Researcher: The binder covers a largely hydrophobic helix and its neighbouring loops on an immunoglobulin V-set domain-containing protein from Oryzias.

The target sequence, possibly one domain of that protein, is MTHFHVSGIFNHWCFQAEKTCFVQTCFKIFKWTLTVNTNITVEKGSDVNIPCQFSYPEKHHTQDVKVYWKTDGTSVCSKTDNDKMAFVFHPNQTCVLPEYRGRTKLIGNETSGDCSLQIMNITMGGVIYVRIVAKGDQNSFKKQNVSISLKGENPSQT

The starting design, a 64-residue minibinder, is SKRIEKVKDILKDLNNDELDEIEEKYEEAQKLYQKGVSEEKAYNMFMSILRKMRKEKKKKEALN

Computed backbone of the complex, before any changes:
């Protein structure tokens, strides 16, 4: 796969492969991507690990890439941002919603594209999503959000 | 290459949601090509979608 030659491909290969390769390369040049489980069911009071991986355009690569997790609400810490929603995770704990404060941390290496989140002693479900801030651009993955559902046993015996 | 540069010229101005949509349309065009639709027809169909999206984006920006 590190090189191509005509004998390994059908007679349309060079023409087709050139076009297909270039267009898919264009998407990689401009796209931000996320891999995350969109539906998570856990028990109230448990620690939750949310595996998460992202990639972003090479022209925006930086060693100072920032990962945030956000949810419904507003935040004064987002005042100048194009995404003004509330924080589930932020390095400054005063920016984090009270119900998450002190309970969320990143468990991976942001500079390697790891956005994995731990929520300790989870008390409520909800819909959360990742925001990535890079060099000169940023993206909030609102469409690839994570829906967290809590399970509990019914204490009444019916 | 001229066709690739036309595609790049449109894609460079799209946001991530628009790029996701266009990528889906590209995959549809590629499937048609793989089923025997001519390269010219598949390319023209894809380019029509790209130009329409650029036109709609300019309309939205003009309204704001």
């Amino acid at each position: 796969m590190t090189h191509f030659h005509v004998s390994g491909i059908f007679n349309h290969w060079c023409f087709q492969a050139e076009k297909t390769c270039f267009v898919q390369t264009c998407f990689k040049i401009f796209k931000w991507t996320l891999t995350v489980n969109t539906n998570i069911t856990v028990e109230k009071g448990s620690d939750v690990n949310i595996p998460c991986q992202f990639s972003y355009p090479e022209k925006h690569h930086t060693q100072d890439v920032k990962v945030y997790w956000k949810t419904d609400g507003t935040s004064v810490c987002s005042k100048t941002d194009n995404d003004k929603m509330a924080f589930v995770f932020h390095p400054n704990q005063t920016c984090v919603l009270p119900e998450y404060r002190g309970r969320t941390k990143l468990i991976g290496n942001e500079t390697s594209g790891d956005c994995s989140l731990q929520i300790m002693n989870i008390t409520m479900g909800g819909v959360i999503y990742v925001r990535i801030v890079a060099k000169g651009d940023q993206n909030s993955f609102k469409k690839q959000n994570v829906s967290i559902s809590l399970k509990g046993e019914n204490p009444s015996q019916t | 290459s001229k066709r690739i540069e036309k595609v790049k010229d449109i894609l460079k101005d799209l946001n991530n949601d628009e790029l996701d949509e266009i990528e889906e349309k590209y995959e549809e065009a590629q499937k048609l090509y793989q089923k025997g639709v001519s390269e010219e027809k598949a390319y023209n169909m894809f380019m029509s979608i790209l130009r329409k999206m650029r036109k709609e984006k300019k309309k939205k920006e003009a309204l704001n």

How do they meet?

Modeller: The structures and outcomes here all come from computation, not experiment. The binder's first helix lays K8, L11 and K12 across the target's C26, F27 and F30. Its second helix runs from N16, beside the target's W32, to Y26, beside the target's V23 and F27. Along the way, binder residues D20 and E23 form salt bridges with the target's K31.

Researcher: Say whether the mutations K12Q+Q30L+E39R hurt or help the binder's binding to the target.

Modeller: They are predicted to hurt, and this candidate has no reliable bound position. Each helix carries one mutation. Originally the binder's K12 rests on the target's F30, its Q30 grazes the target's Q24, and its E39 has no lasting partner. Shortening the lysine might uncover F30, but the blame can't be divided among the three. The starting design remains the incumbent, the one to beat.

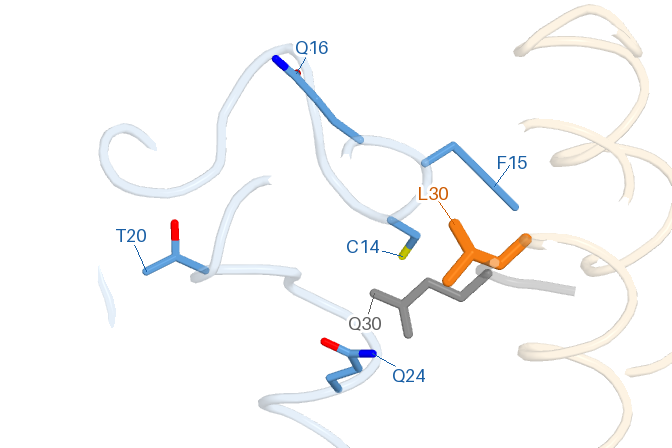
Binder mutation Q30L near target residues Q16, T20 and Q24, with the old side chain gray, the new one orange and the target's residues blue. These views use one predicted model apiece and draw its polar contacts as dashes; only those that persist from model to model count as bonds in the text.

Researcher: What would you expect N16L to do to the strength of binding, if anything?

Modeller: Probably weaken it, according to the prediction, which can't place the candidate with confidence. At the start of the second helix, the binder's N16 lies against the target's W32 and hydrogen bonds to its backbone. Leucine is similar in size but has no polar group, so losing that bond is a likely cause.

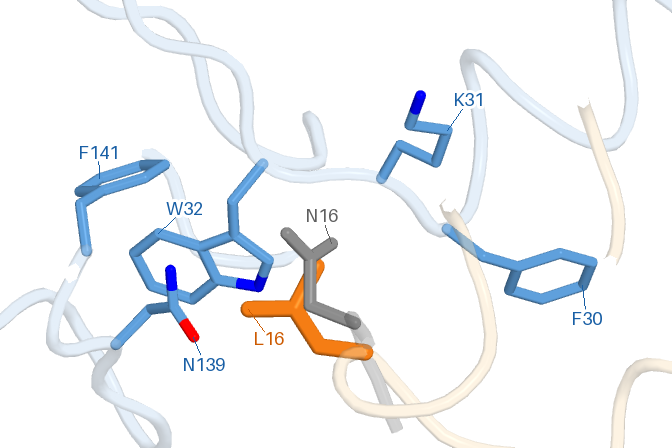
N16L laid onto the earlier design's pose, near the target's K31, W32 and N139.

Researcher: Your verdict on L19W: a help, a hindrance, or neither?

Modeller: A predicted hindrance, with no dependable complex. The binder's L19, one turn further along, nestles against the target's F30 and K31. I infer that a broad, rigid ring system fits poorly where the smaller leucine sits.

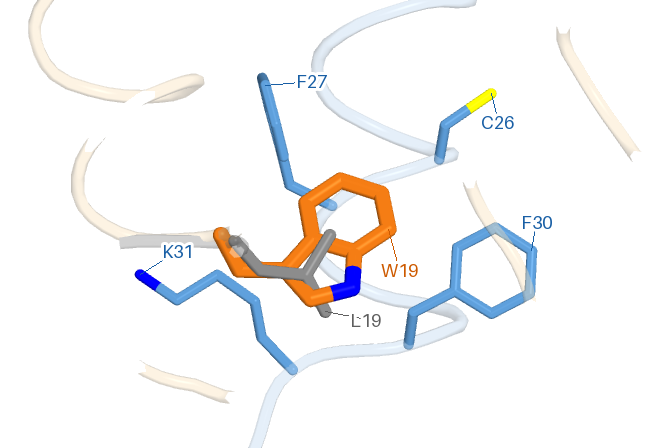
L19W overlaid on the earlier design's pose, with the target's F27, F30 and K31.

Researcher: Would the E23I variant outcompete the incumbent for the target?

Modeller: Yes, the prediction suggests it would. In the second helix, the binder's E23 lies on the target's F27 and pairs with its K31. Isoleucine gives up the salt bridge but touches both residues. The binder also shifts, so that its L11 reaches the target's C26, and its N16 gains packing and a hydrogen bond with K31. An aromatic ring and the carbon stem of a lysine plausibly suit a hydrophobic neighbour better than a charged one. This candidate becomes the incumbent.

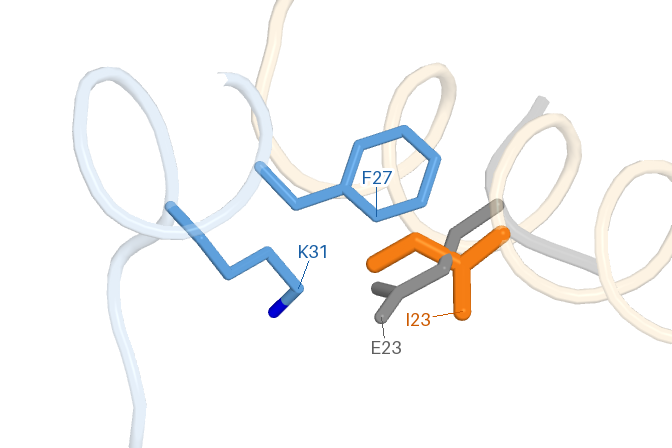
E23I beside the target's F27 and K31.

Researcher: Does L19F weaken binding?

Modeller: Yes, the predicted loss is large, and the bound arrangement becomes uncertain. Phenylalanine is as hydrophobic as the leucine it replaces against the target's F30 and K31. With tryptophan also losing here, the problem looks like shape: a flat ring may not settle where a branched chain does.

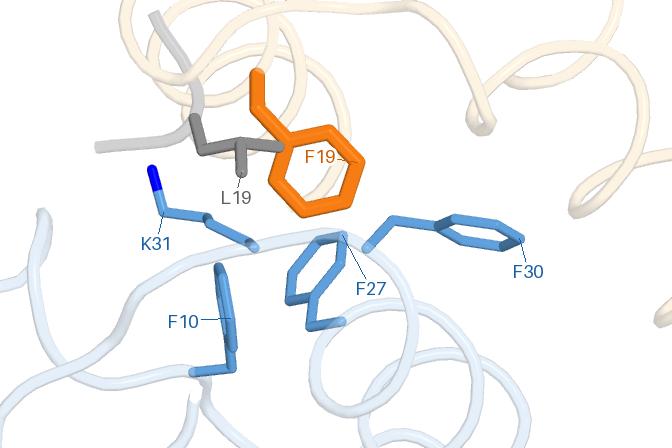
L19F among the target's F27, F30 and K31.

Researcher: Is N16I harmful or helpful to the complex?

Modeller: Harmful, as modelled, and no convincing placement emerges. In the incumbent, the binder's N16 hydrogen bonds to the target's K31 and the backbone of W32, while touching both and N139. Isoleucine, like leucine, can offer neither bond from its side chain.

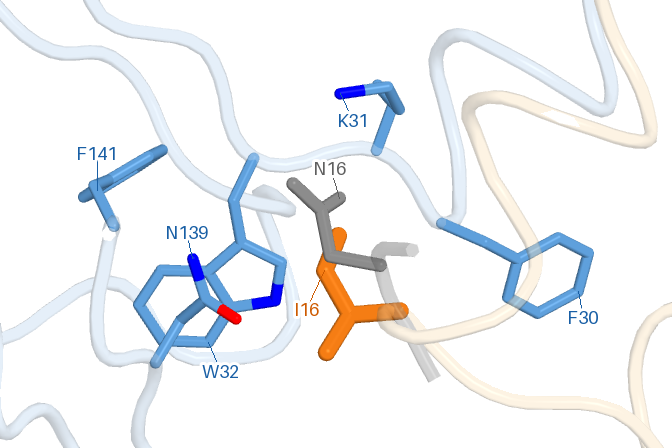
N16I superimposed on the earlier design's pose, near the target's K31, W32 and N139.

Researcher: Say whether L11S hurts or helps.

Modeller: It is predicted to hurt badly, leaving the docking unresolved. From the first helix, the binder's L11 spans the target's C26, F27 and F30, the middle of the hydrophobic patch. Small, polar serine would presumably leave a gap there.

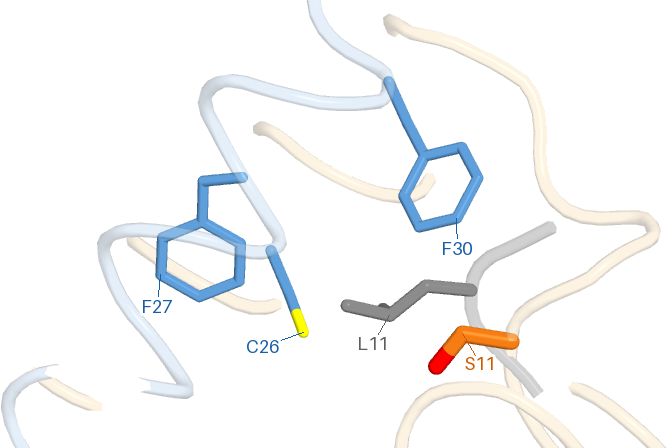
L11S laid onto the earlier design's pose, facing the target's C26, F27 and F30.

Researcher: What would you expect K6E+L14F+E39I to do to binding strength?

Modeller: Strengthen it greatly, going by the prediction. Binder positions 6, in the first helix, and 14, in the following loop, stay essentially clear of the target before and after. In the third helix, E39 only brushes the target's W13 and C14, whereas I39 settles against its A17 and T20. The binder's Y43 also gains contact with the target's F22. Isoleucine suits those small, methyl-bearing partners and may help seat the third helix, though the other two mutations could contribute indirectly. All three go into the new incumbent.

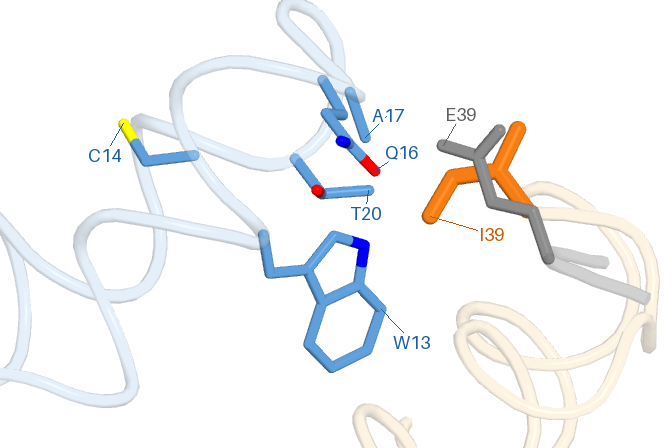
E39I near the target's W13, C14, A17 and T20.

Researcher: Is V7I a help, a hindrance, or neither?

Modeller: Neither, really; predicted binding is about the same. Valine and isoleucine both reach the target's F22 and C26 from the first helix. The extra carbon seems to be tolerated without adding anything, so the incumbent keeps V7.

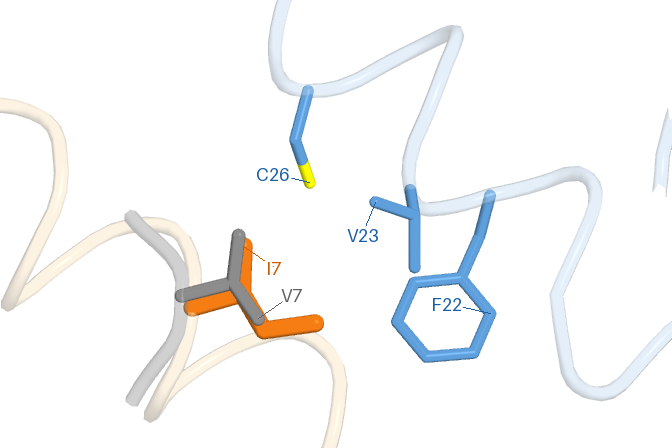
V7I alongside the target's F22, V23 and C26.

Researcher: Would N16D outcompete the incumbent?

Modeller: No, it is predicted to lose by a wide margin, with no trustworthy bound structure. Aspartate keeps nearly the shape of asparagine, and its charge might seem to suit the target's K31. But its side chain can't donate a hydrogen bond, and is costly to shield from water beside the target's W32. Taken with leucine and isoleucine, this suggests the site needs a neutral polar group.

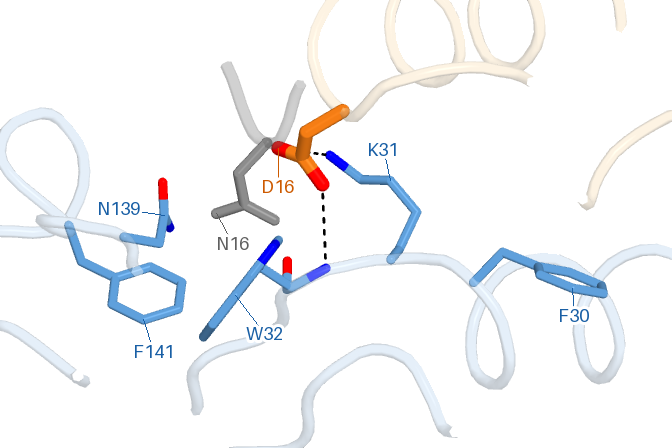
N16D near the target's K31, W32 and N139.

Researcher: Does I22M weaken binding?

Modeller: No, it is computed to strengthen it. Both side chains touch the target's F27 from the second helix, but with methionine present the binder's L19 and F46 also reach that ring. A flexible, unbranched chain may let its neighbours close in more snugly. M22 is carried forward in the new incumbent.

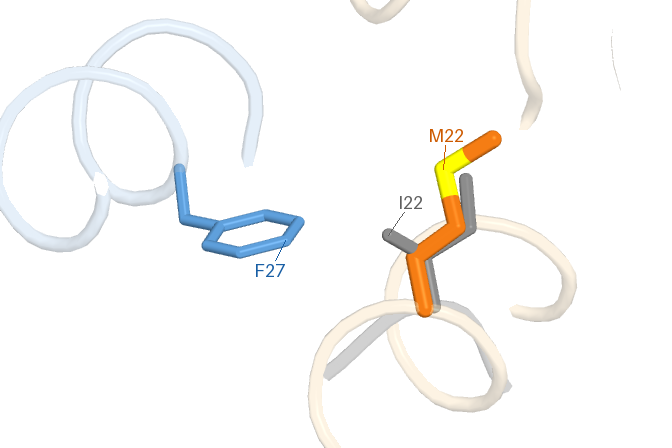
I22M next to the target's F27.

Researcher: Is V7P+Q30P+Y33F harmful or helpful?

Modeller: Very harmful in the prediction, which finds no secure way to dock it. In the incumbent, V7 touches the target's F22 and C26, while in the second helix Q30 has no regular partner and Y33 skims the target's Q16. Proline lacks the backbone hydrogen that a helix relies on, so two of them may well distort the fold. The effect of Y33F can't be separated out.

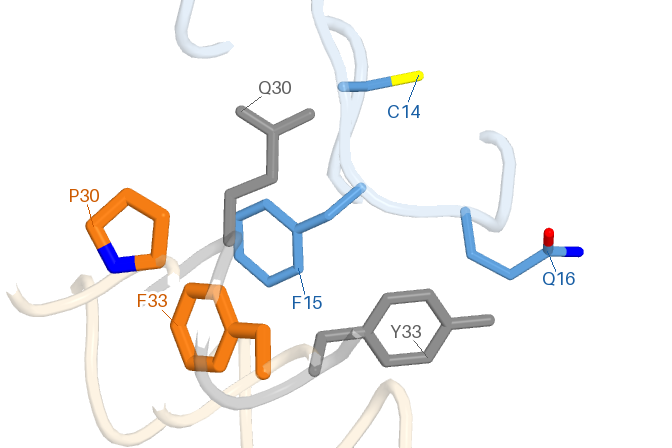
Q30P and Y33F overlaid on the earlier design's pose, near the target's C14, F15 and Q16.

Researcher: Say whether R3Q+Y26W+Y43P hurts or helps.

Modeller: It hurts heavily, by the prediction. Near the start of the first helix, R3 lies against the target's F22, whereas Q3 only grazes its K19. W26 keeps the tyrosine's partners, the target's V23 and F27. In the third helix, Y43 covers the target's T20 and F22, but P43 meets K19 instead. The binder shifts and its I39 loses the target's T20. Uncovering F22 and putting proline in a helix are both plausible causes, so this says little about tryptophan alone.

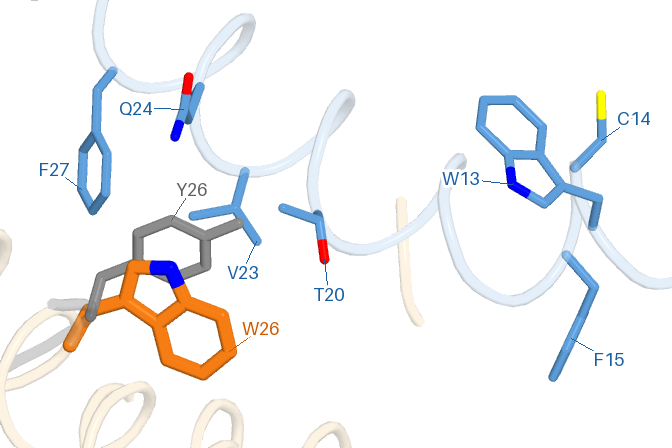
Y26W with the target's V23, Q24 and F27.

Researcher: What would you expect I39D to do to binding, if anything?

Modeller: Probably weaken it, as modelled. The incumbent's I39 now rests against the target's Q16 and T20. Aspartate leaves both for the target's F15, and the binder's L19 loses contact with the target's F27. A short, charged side chain seems a poor substitute for nonpolar packing. That supports a role for E39I in the earlier gain without proving that it acts alone.

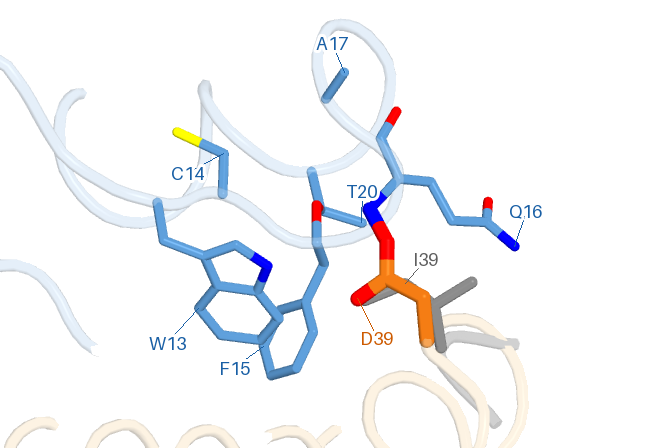
I39D near the target's F15, Q16 and T20.

Researcher: And your verdict on N16I in the present incumbent?

Modeller: A large predicted hindrance, again without a credible bound position. The binder's N16 still hydrogen bonds to the target's K31 and the backbone of W32. The gains elsewhere apparently don't make up for removing those bonds.

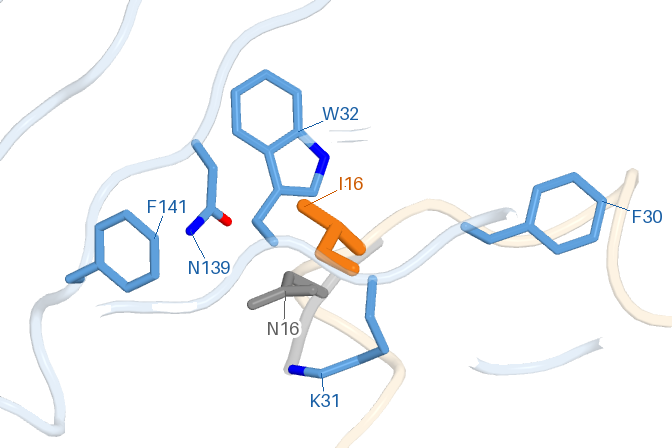
N16I laid onto the earlier design's pose, beside the target's K31, W32 and N139.

Researcher: Would Y26R+Q30L+I39Y outcompete the incumbent?

Modeller: No, the prediction puts it far behind. Replacing Y26 with arginine gives up the target's F27, keeps V23, and adds Q24 and T20, with a hydrogen bond to the T20 backbone. L30 finds the target's W13. Y39 trades isoleucine's packing for contact with the target's K19 and hydrogen bonds to the backbone of K19 and T20. Meanwhile the binder's K8 loses the target's F30, and its Y43 loses T20. The new polar contacts seem not to repay the lost packing, though no single mutation can be blamed.

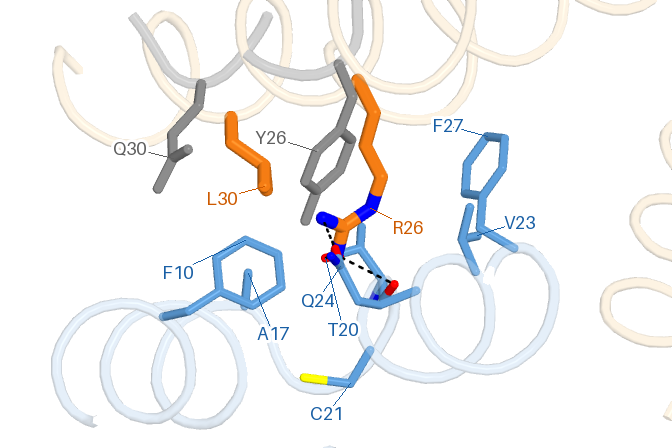
Y26R and Q30L near the target's T20, V23, Q24 and F27.

Researcher: Does K12Y weaken binding?

Modeller: Yes, sharply in the prediction, and the binder's placement becomes doubtful. Late in the first helix, K12 rests on the target's F30. Tyrosine might be expected to pair with that ring, and the contacts don't explain the loss. A long, flexible side chain may simply fit better, which would also agree with the earlier candidate containing K12Q.

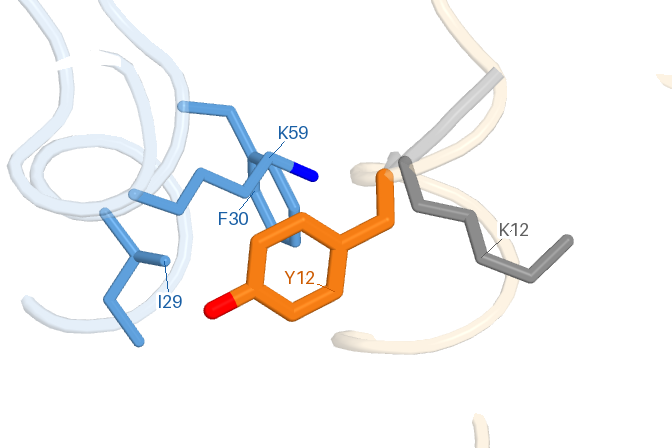
K12Y superimposed on the earlier design's pose, near the target's I29 and F30.

Researcher: Which design comes out best overall?

Modeller: The one carrying K6E+L14F+I22M+E23I+E39I. It has a confidently modelled interface and is predicted to bind far better than the start.

Its sequence is SKRIEEVKDILKDFNNDELDEMIEKYEEAQKLYQKGVSIEKAYNMFMSILRKMRKEKKKKEALN

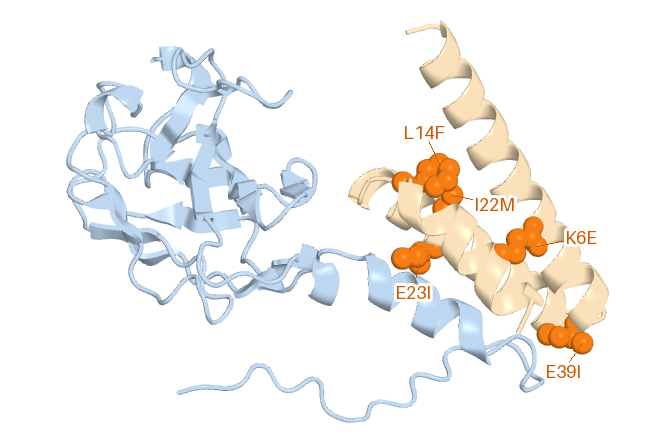
The whole final complex, with the target pale blue, the binder pale orange and the side chains that differ from the start as orange spheres.

Researcher: So what does this target want from a binder?

Modeller: The predictions favor close hydrophobic cover of the target's F22, V23, C26, F27 and F30. The binder's L11 and L19 sit at the centre, with M22, I23, Y26 and F46 gathered around the target's F27. Either valine or isoleucine serves at binder position 7, and isoleucine at 39 joins Y43 against the target's T20.

At the rim, they favor keeping the binder's K12 over the target's F30 and, especially, its N16 for hydrogen bonding to K31 and W32. Salt bridges from the binder's D20 to the target's K31 and from its E40 to the target's K19 are also present, but untested.

They argue against serine at binder position 11, tyrosine at 12, hydrophobic or acidic replacements at 16, aromatic rings at 19 and aspartate at 39. Prolines within the helices look risky too, although they appear only alongside other mutations.